# Shaping a nanobody against a copia-like retrotransposable element

How do you grip a surface where small hydrophobic patches lie among charged and polar groups? That is the problem at this site on a protein from a copia-like retrotransposable element. Its helices offer alanine, leucine and aromatic rings beside amides and carboxylates, and a nearby loop is rich in arginine and proline. A binder has to cover the greasy parts while finding partners for the polar groups it buries.

Here is the target: MPHSKTEVILTGIDNWDDWQKFVASLIDIDIWEAIKPTNRTQVLLRKPRRPQVSDFNANAQTEVNLSASQVNAFRLARDNWKDSSKEYEQQKTNLVKAKSVIICHVDERLGRYLDQDHDLPAGLTVYL

Here is our starting nanobody: EVQLVESGGGLVQAGGSLRLSCVASGITISGDTLAWYRQPPGNERDWVATIIRDKTFYADSVKGRFTVSRDNAKNTLYLQMNSLEPEDTATYYCWDLFVDIWGQGTLVTVSS

All structures and binding outcomes here are computed predictions, untested by experiment. We make each design from the best one so far, which we call the template.

## Phe57Tyr + Trp95Val

If we edit the binder by Phe57Tyr + Trp95Val, it is predicted to bind far less strongly. In the template, Phe57 of CDR2 lies on the target's Asn72, Ala73 and Leu76, and Trp95 of CDR3 rests against target Arg49 and Asp55. The variant cannot be placed reliably, so we cannot say whether the added hydroxyl or the missing indole matters more.

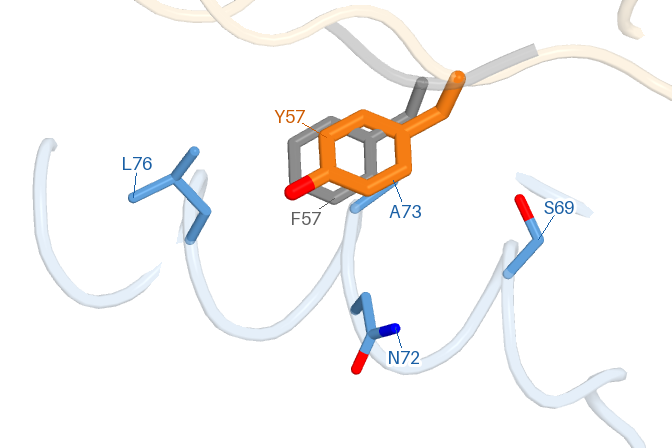
Phe57Tyr beside target Asn72, Ala73 and Leu76, with the old side chain gray, the new one orange and the target's residues blue. Throughout, dashed lines are the polar contacts of just the one model drawn; the text goes by what most predictions agree on, which may be fewer bonds.

## Thr50Trp

Compared with the template, Thr50Trp produces tighter predicted binding. This CDR2 threonine touches the target's Phe56, whereas tryptophan reaches its Asp55 too. The broad ring plausibly covers enough surface to offset packing lost by the binder's Trp47 and Ile52. This design becomes our template.

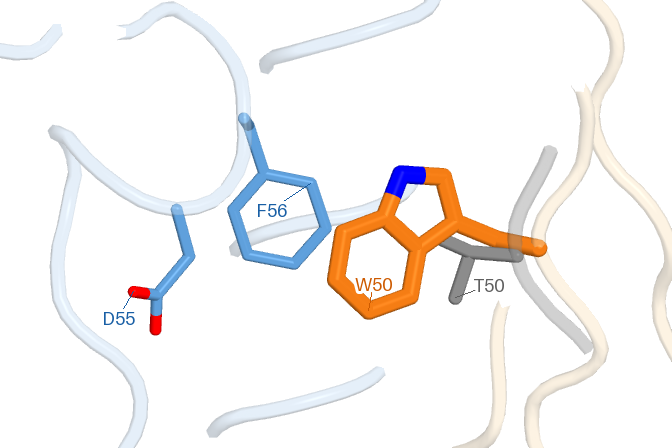
Thr50Trp with target Asp55 and Phe56.

## Thr33Ile + Phe98Gln

What Thr33Ile + Phe98Gln does to predicted binding is weaken it. In CDR1, isoleucine trades a hydrogen bond to target Asn80 for packing. In CDR3, glutamine hydrogen-bonds to target Asn80 and Ser84 but gives up the phenyl ring's contact with target Trp81. Both positions may prefer their original polarity, though either could explain the loss.

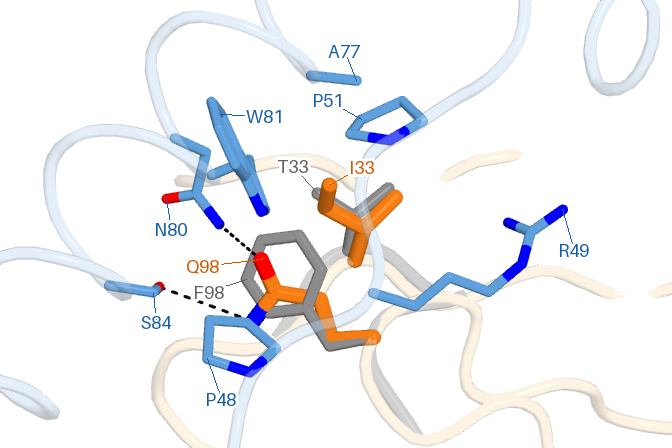
Thr33Ile + Phe98Gln with target Pro48, Ala77, Asn80, Trp81 and Ser84.

## Ile52Gln + Phe98Leu

With Ile52Gln + Phe98Leu, we expect the binder to hold far less strongly. Gln52 in CDR2 bonds to the backbone of target Ala73 but leaves Ala77, and Leu98 no longer reaches target Asn80. The binder's Thr33 and Tyr37 also lose their hydrogen bonds, suggesting that the disturbance spreads.

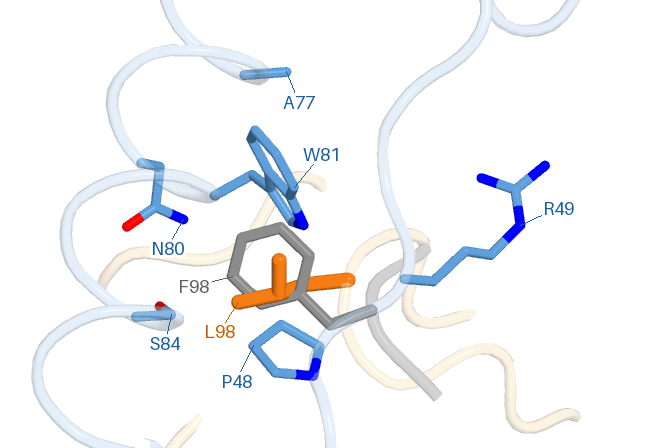
Phe98Leu with target Pro48, Asn80, Trp81 and Ser84.

## Ile52Met + Phe98Leu + Val99Tyr

Against the template, Ile52Met + Phe98Leu + Val99Tyr gives much looser modelled binding. Yet methionine adds target Phe56, leucine keeps phenylalanine's partners, and tyrosine spreads along target Arg46, Lys47 and Pro48. The binder's Asp100 does lose its salt bridge to target Arg49, but the contacts do not readily explain so large a drop.

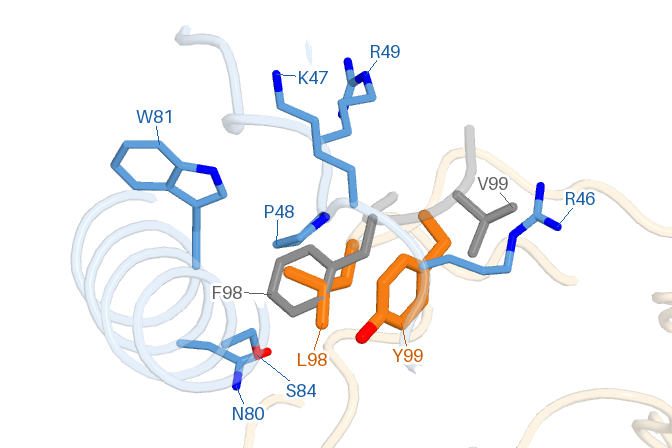
Phe98Leu + Val99Tyr with target Arg46, Lys47, Pro48 and Trp81.

## Arg53Lys + Leu97Pro

The predicted effect of Arg53Lys + Leu97Pro is to weaken binding greatly. Arg53 in CDR2 hydrogen-bonds to the target's Asp79 backbone and Asn80, and pairs with its Asp83. Lysine keeps the charge but only grazes this helix, perhaps for want of arginine's broad array of donors. In CDR3, proline gives up leucine's packing on target Pro51, Asp55 and Phe56.

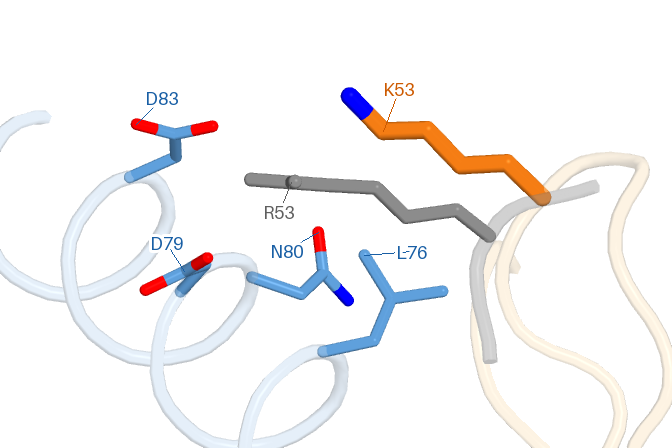
Arg53Lys with target Asp79, Asn80 and Asp83.

## Asp32Ala + Leu97Trp + Asp100Glu

If we make Asp32Ala + Leu97Trp + Asp100Glu, the binder is computed to bind far less strongly. In the template, Asp32 only brushes the target, Leu97 sits against target Pro51, and Asp100 pairs with target Arg49. Larger side chains might crowd CDR3, but there is no trustworthy complex to check.

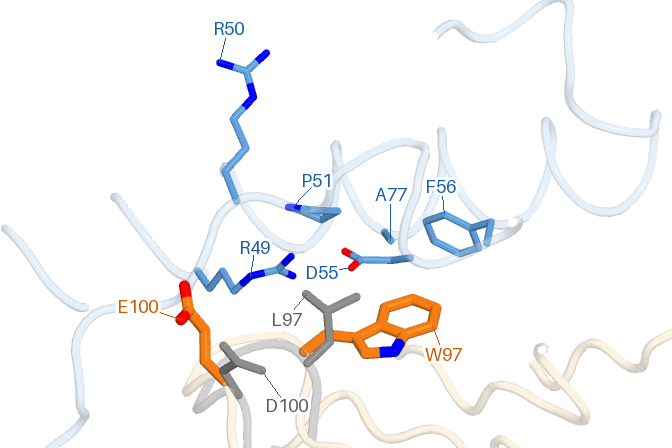
Leu97Trp + Asp100Glu with target Arg49, Pro51, Asp55 and Phe56.

## Ile27Phe + Ile52Arg + Phe57Leu

Relative to the template, Ile27Phe + Ile52Arg + Phe57Leu produces far looser predicted binding. No dependable arrangement emerges. The binder's Ile27 is peripheral, while its Ile52 and Phe57 share the target's Ala73 and Leu76. A long, charged arginine on that nonpolar patch is one plausible cause.

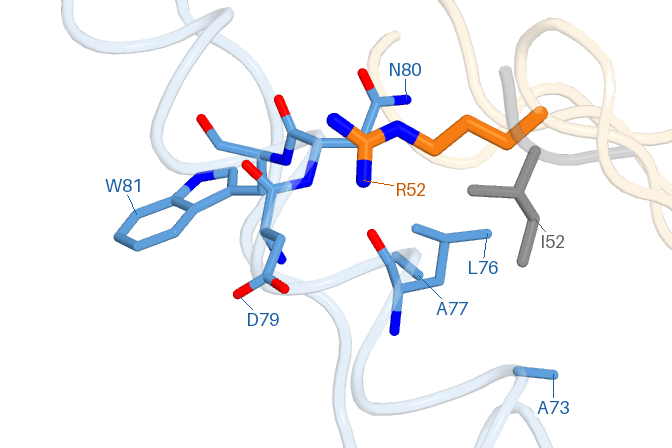
Ile52Arg, laid onto the earlier design's pose, with target Ala73, Leu76, Ala77 and Asn80.

## Ser30Lys + Phe57Val

What Ser30Lys + Phe57Val does to modelled binding is strengthen it. Position 30 in CDR1 has no lasting contact before or after, and valine keeps only target Ala73 of phenylalanine's partners. Elsewhere, the binder's Trp47 gains a hydrogen bond to the target's Phe56 backbone, and binder Arg53 gains one to target Ser84, although Arg53 and Asp100 of the binder lose their salt bridges. Perhaps the smaller side chain lets the nanobody settle differently. We carry both replacements forward.

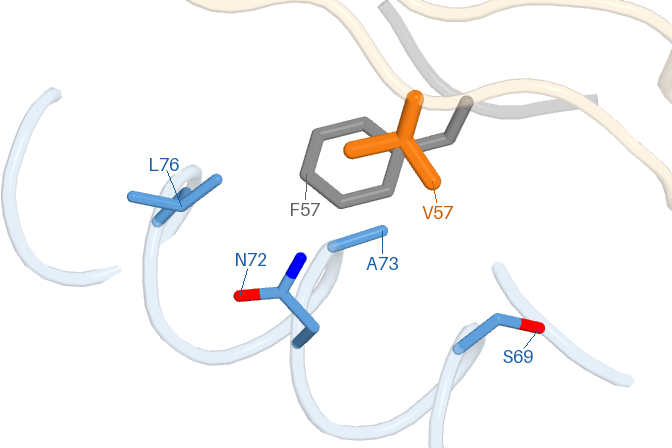
Phe57Val with target Asn72, Ala73 and Leu76.

## Trp50Thr + Ile52Thr + Leu97Gln

Edited by Trp50Thr + Ile52Thr + Leu97Gln, the binder is predicted to bind more strongly. Position 50, a threonine again, largely withdraws from target Asp55 and Phe56. Thr52 leaves the target's Ala73 and Ala77 but stays on its Leu76 and Asn80, and the binder's Trp47 and Thr33 take over those alanines. Gln97 keeps target Pro51 and adds a hydrogen bond to the target's Arg49 backbone.

So a tryptophan that helps earlier is dispensable in this combination, though we cannot divide the credit. All three replacements enter the template.

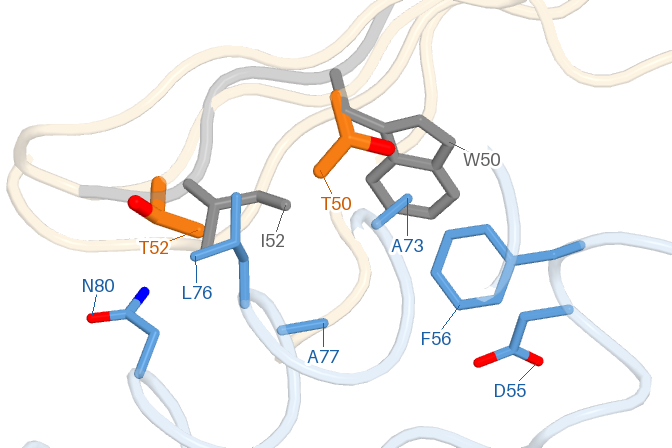
Trp50Thr + Ile52Thr with target Phe56, Ala73, Leu76 and Asn80.

## Thr52Asn + Arg53Ala + Asp96Tyr

Compared with this template, Thr52Asn + Arg53Ala + Asp96Tyr gives much looser computed binding. Alanine cannot supply Arg53's side-chain bonds, now made to target Asn80, Ser84 and Glu87. But the binder's Thr52 also changes, as does its Asp96, which has no persistent target contact. Without a credible complex, the cause stays open.

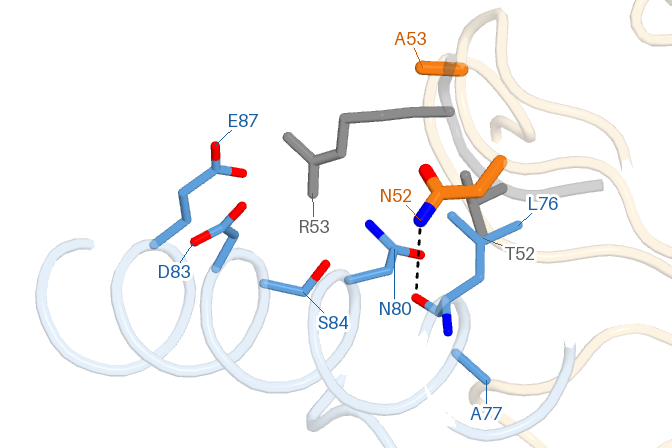
Thr52Asn + Arg53Ala with target Leu76, Asn80, Ser84 and Glu87.

## Phe98Gly + Asp100Asn

The expected effect of Phe98Gly + Asp100Asn is to weaken binding. Glycine retains the backbone hydrogen bond with target Arg49 but vacates the space among the target's Pro48, Asn80, Trp81 and Ser84. Neutral Asn100 still touches that arginine, but without the salt bridge that this template has regained. Either loss could matter.

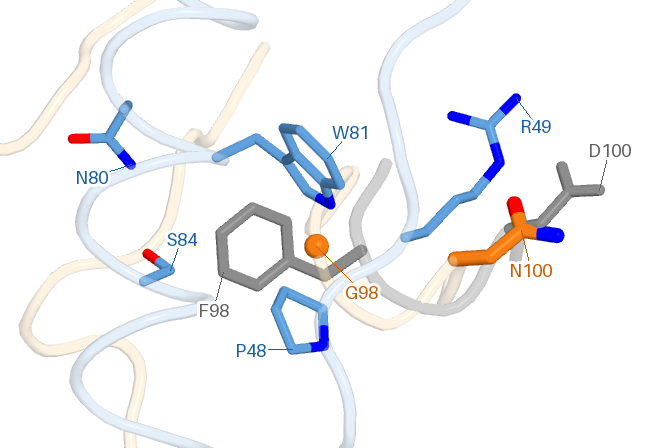
Phe98Gly + Asp100Asn with target Pro48, Arg49 and Trp81.

## Ile27Thr + Phe98Trp

If we introduce Ile27Thr + Phe98Trp, the nanobody is predicted to bind far less strongly. Threonine loses isoleucine's packing on target Arg46. Tryptophan reaches the target's Leu45 and Arg46 backbone while leaving its Asn80 and Trp81, as though the larger ring cannot take phenylalanine's seat.

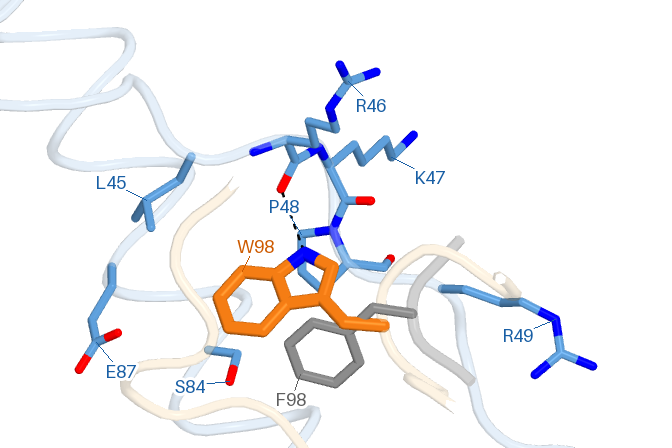
Phe98Trp with target Leu45, Arg46, Pro48 and Ser84.

## Thr52Tyr

Set against the template, Thr52Tyr produces far looser modelled binding. Tyrosine keeps the packing on target Leu76 and Asn80 and even hydrogen-bonds to the latter. Next door, however, binder Arg53 loses its bonds to target Asn80 and Ser84, and binder Trp95 comes off target Arg49. This lone replacement suggests that bulk here displaces more valuable contacts.

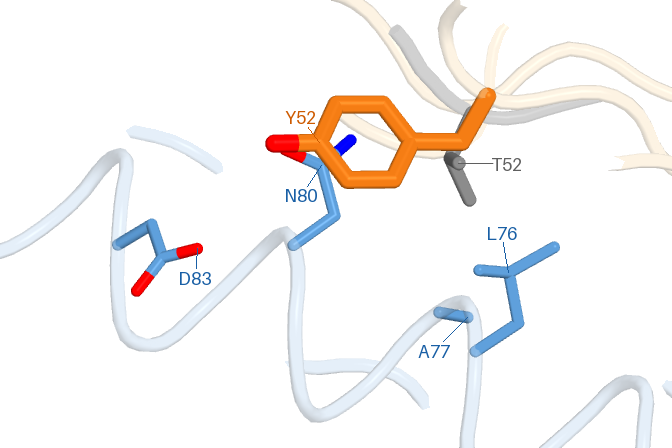
Thr52Tyr with target Leu76 and Asn80.

## Asp32Ser + Thr33Arg + Thr50Ile

What Asp32Ser + Thr33Arg + Thr50Ile does to predicted binding is weaken it sharply. Serine drops the salt bridge that Asp32 now makes with target Arg46. Arg33 pairs with target Glu87 but forfeits threonine's hydrogen bond to target Asn80, and binder Gly31 loses its bond there too. Ile50 gains target Ala73 and Leu76, while binder Trp47 sheds packing. The new contacts apparently do not repay the old.

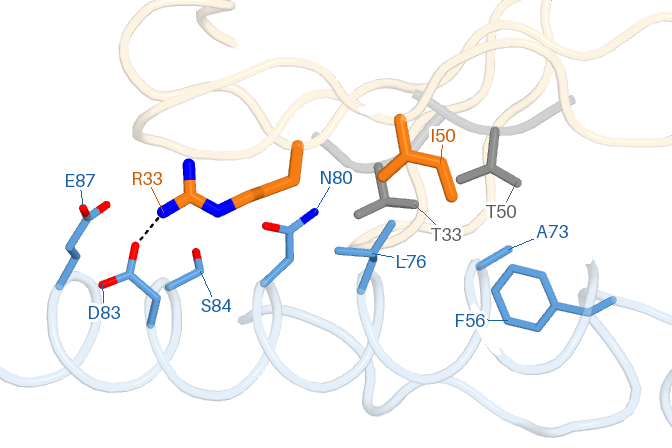
Thr33Arg + Thr50Ile with target Ala73, Leu76, Asn80 and Glu87.

## Gly31Trp + Asp32Tyr + Thr52Ile

With Gly31Trp + Asp32Tyr + Thr52Ile, the binder is expected to bind less strongly. Trp31 merely keeps the backbone bond to target Asn80. Tyr32 exchanges the salt bridge with target Arg46 for a bond to its backbone and packing on neighbouring Leu45. Ile52 regains target Ala77 as binder Thr33 loses it, so the added bulk may mostly reshuffle contacts.

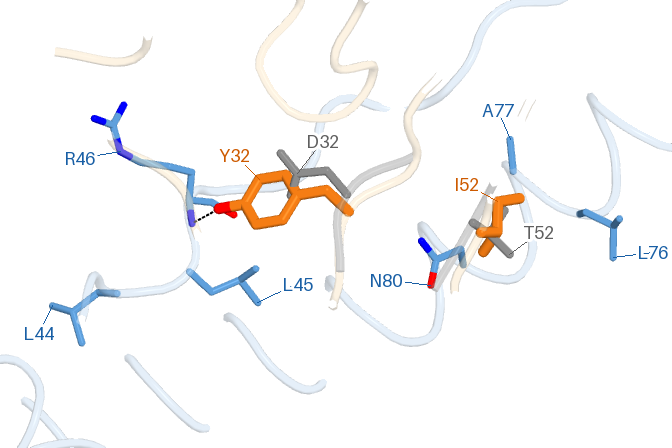
Asp32Tyr + Thr52Ile with target Leu45, Arg46, Leu76 and Ala77.

## Thr52Arg + Arg53Thr + Val57Thr

Compared with the template, Thr52Arg + Arg53Thr + Val57Thr yields far looser predicted binding. The variant finds no convincing placement. An arginine moved one position probably cannot rebuild the links to target Asn80, Ser84 and Glu87, and Thr57 brings a hydroxyl where valine now meets target Asn72, Ala73 and Leu76.

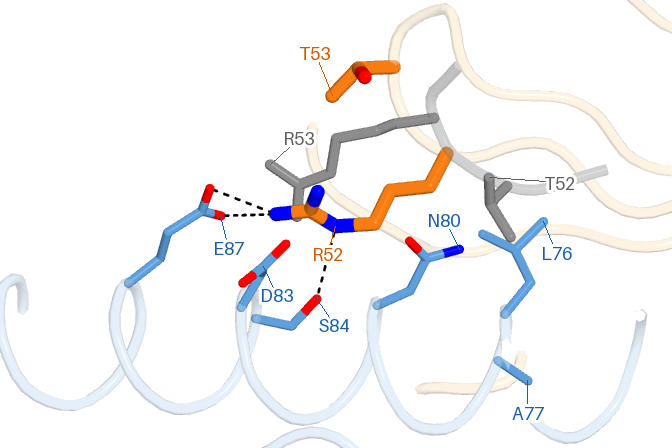
Thr52Arg + Arg53Thr with target Leu76, Asn80, Ser84 and Glu87.

## What this target wants

The best design overall is our standing template, which differs from the start by Ser30Lys + Ile52Thr + Phe57Val + Leu97Gln. Its interface is confidently modelled, and its predicted binding is far stronger than the starting nanobody's.

Here is its sequence: EVQLVESGGGLVQAGGSLRLSCVASGITIKGDTLAWYRQPPGNERDWVATITRDKTVYADSVKGRFTVSRDNAKNTLYLQMNSLEPEDTATYYCWDQFVDIWGQGTLVTVSS

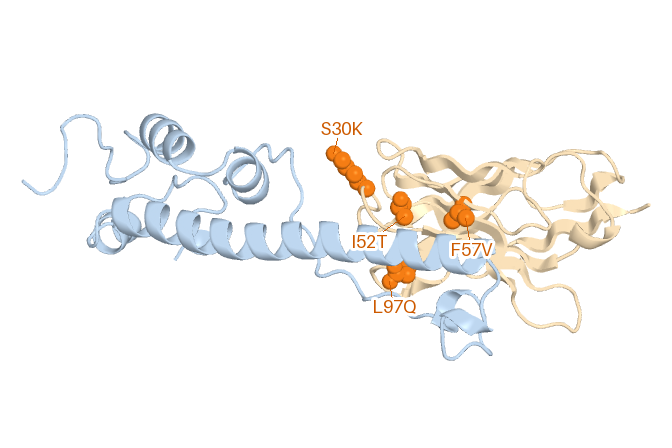
The whole final complex, with the target pale blue, the binder pale orange and side chains that differ from the start as orange spheres.

The predictions favor a binder that surrounds the target's Asn80 with hydrogen bonds from its own Gly31 backbone, Thr33 and Arg53. Beside these, they favor compact side chains, Thr52 and Val57, over target Leu76. In the binder's framework, Tyr37 and Trp47 hold the region around target Asp55 and Phe56.

Along the target's basic loop, they favor the binder's acidic Asp32 and Asp100 opposite the arginines, Trp95 for packing, and Gln97 for a bond to the target backbone. Binder Phe98 spans loop and helix, and every design replacing it fares worse, though always alongside other changes.

They argue against bulk at binder position 52, and more tentatively against giving up Arg53, the phenyl ring at 98 or those acidic partners. Above all, they disfavor gaining a local contact at the expense of the neighbouring hydrogen bonds.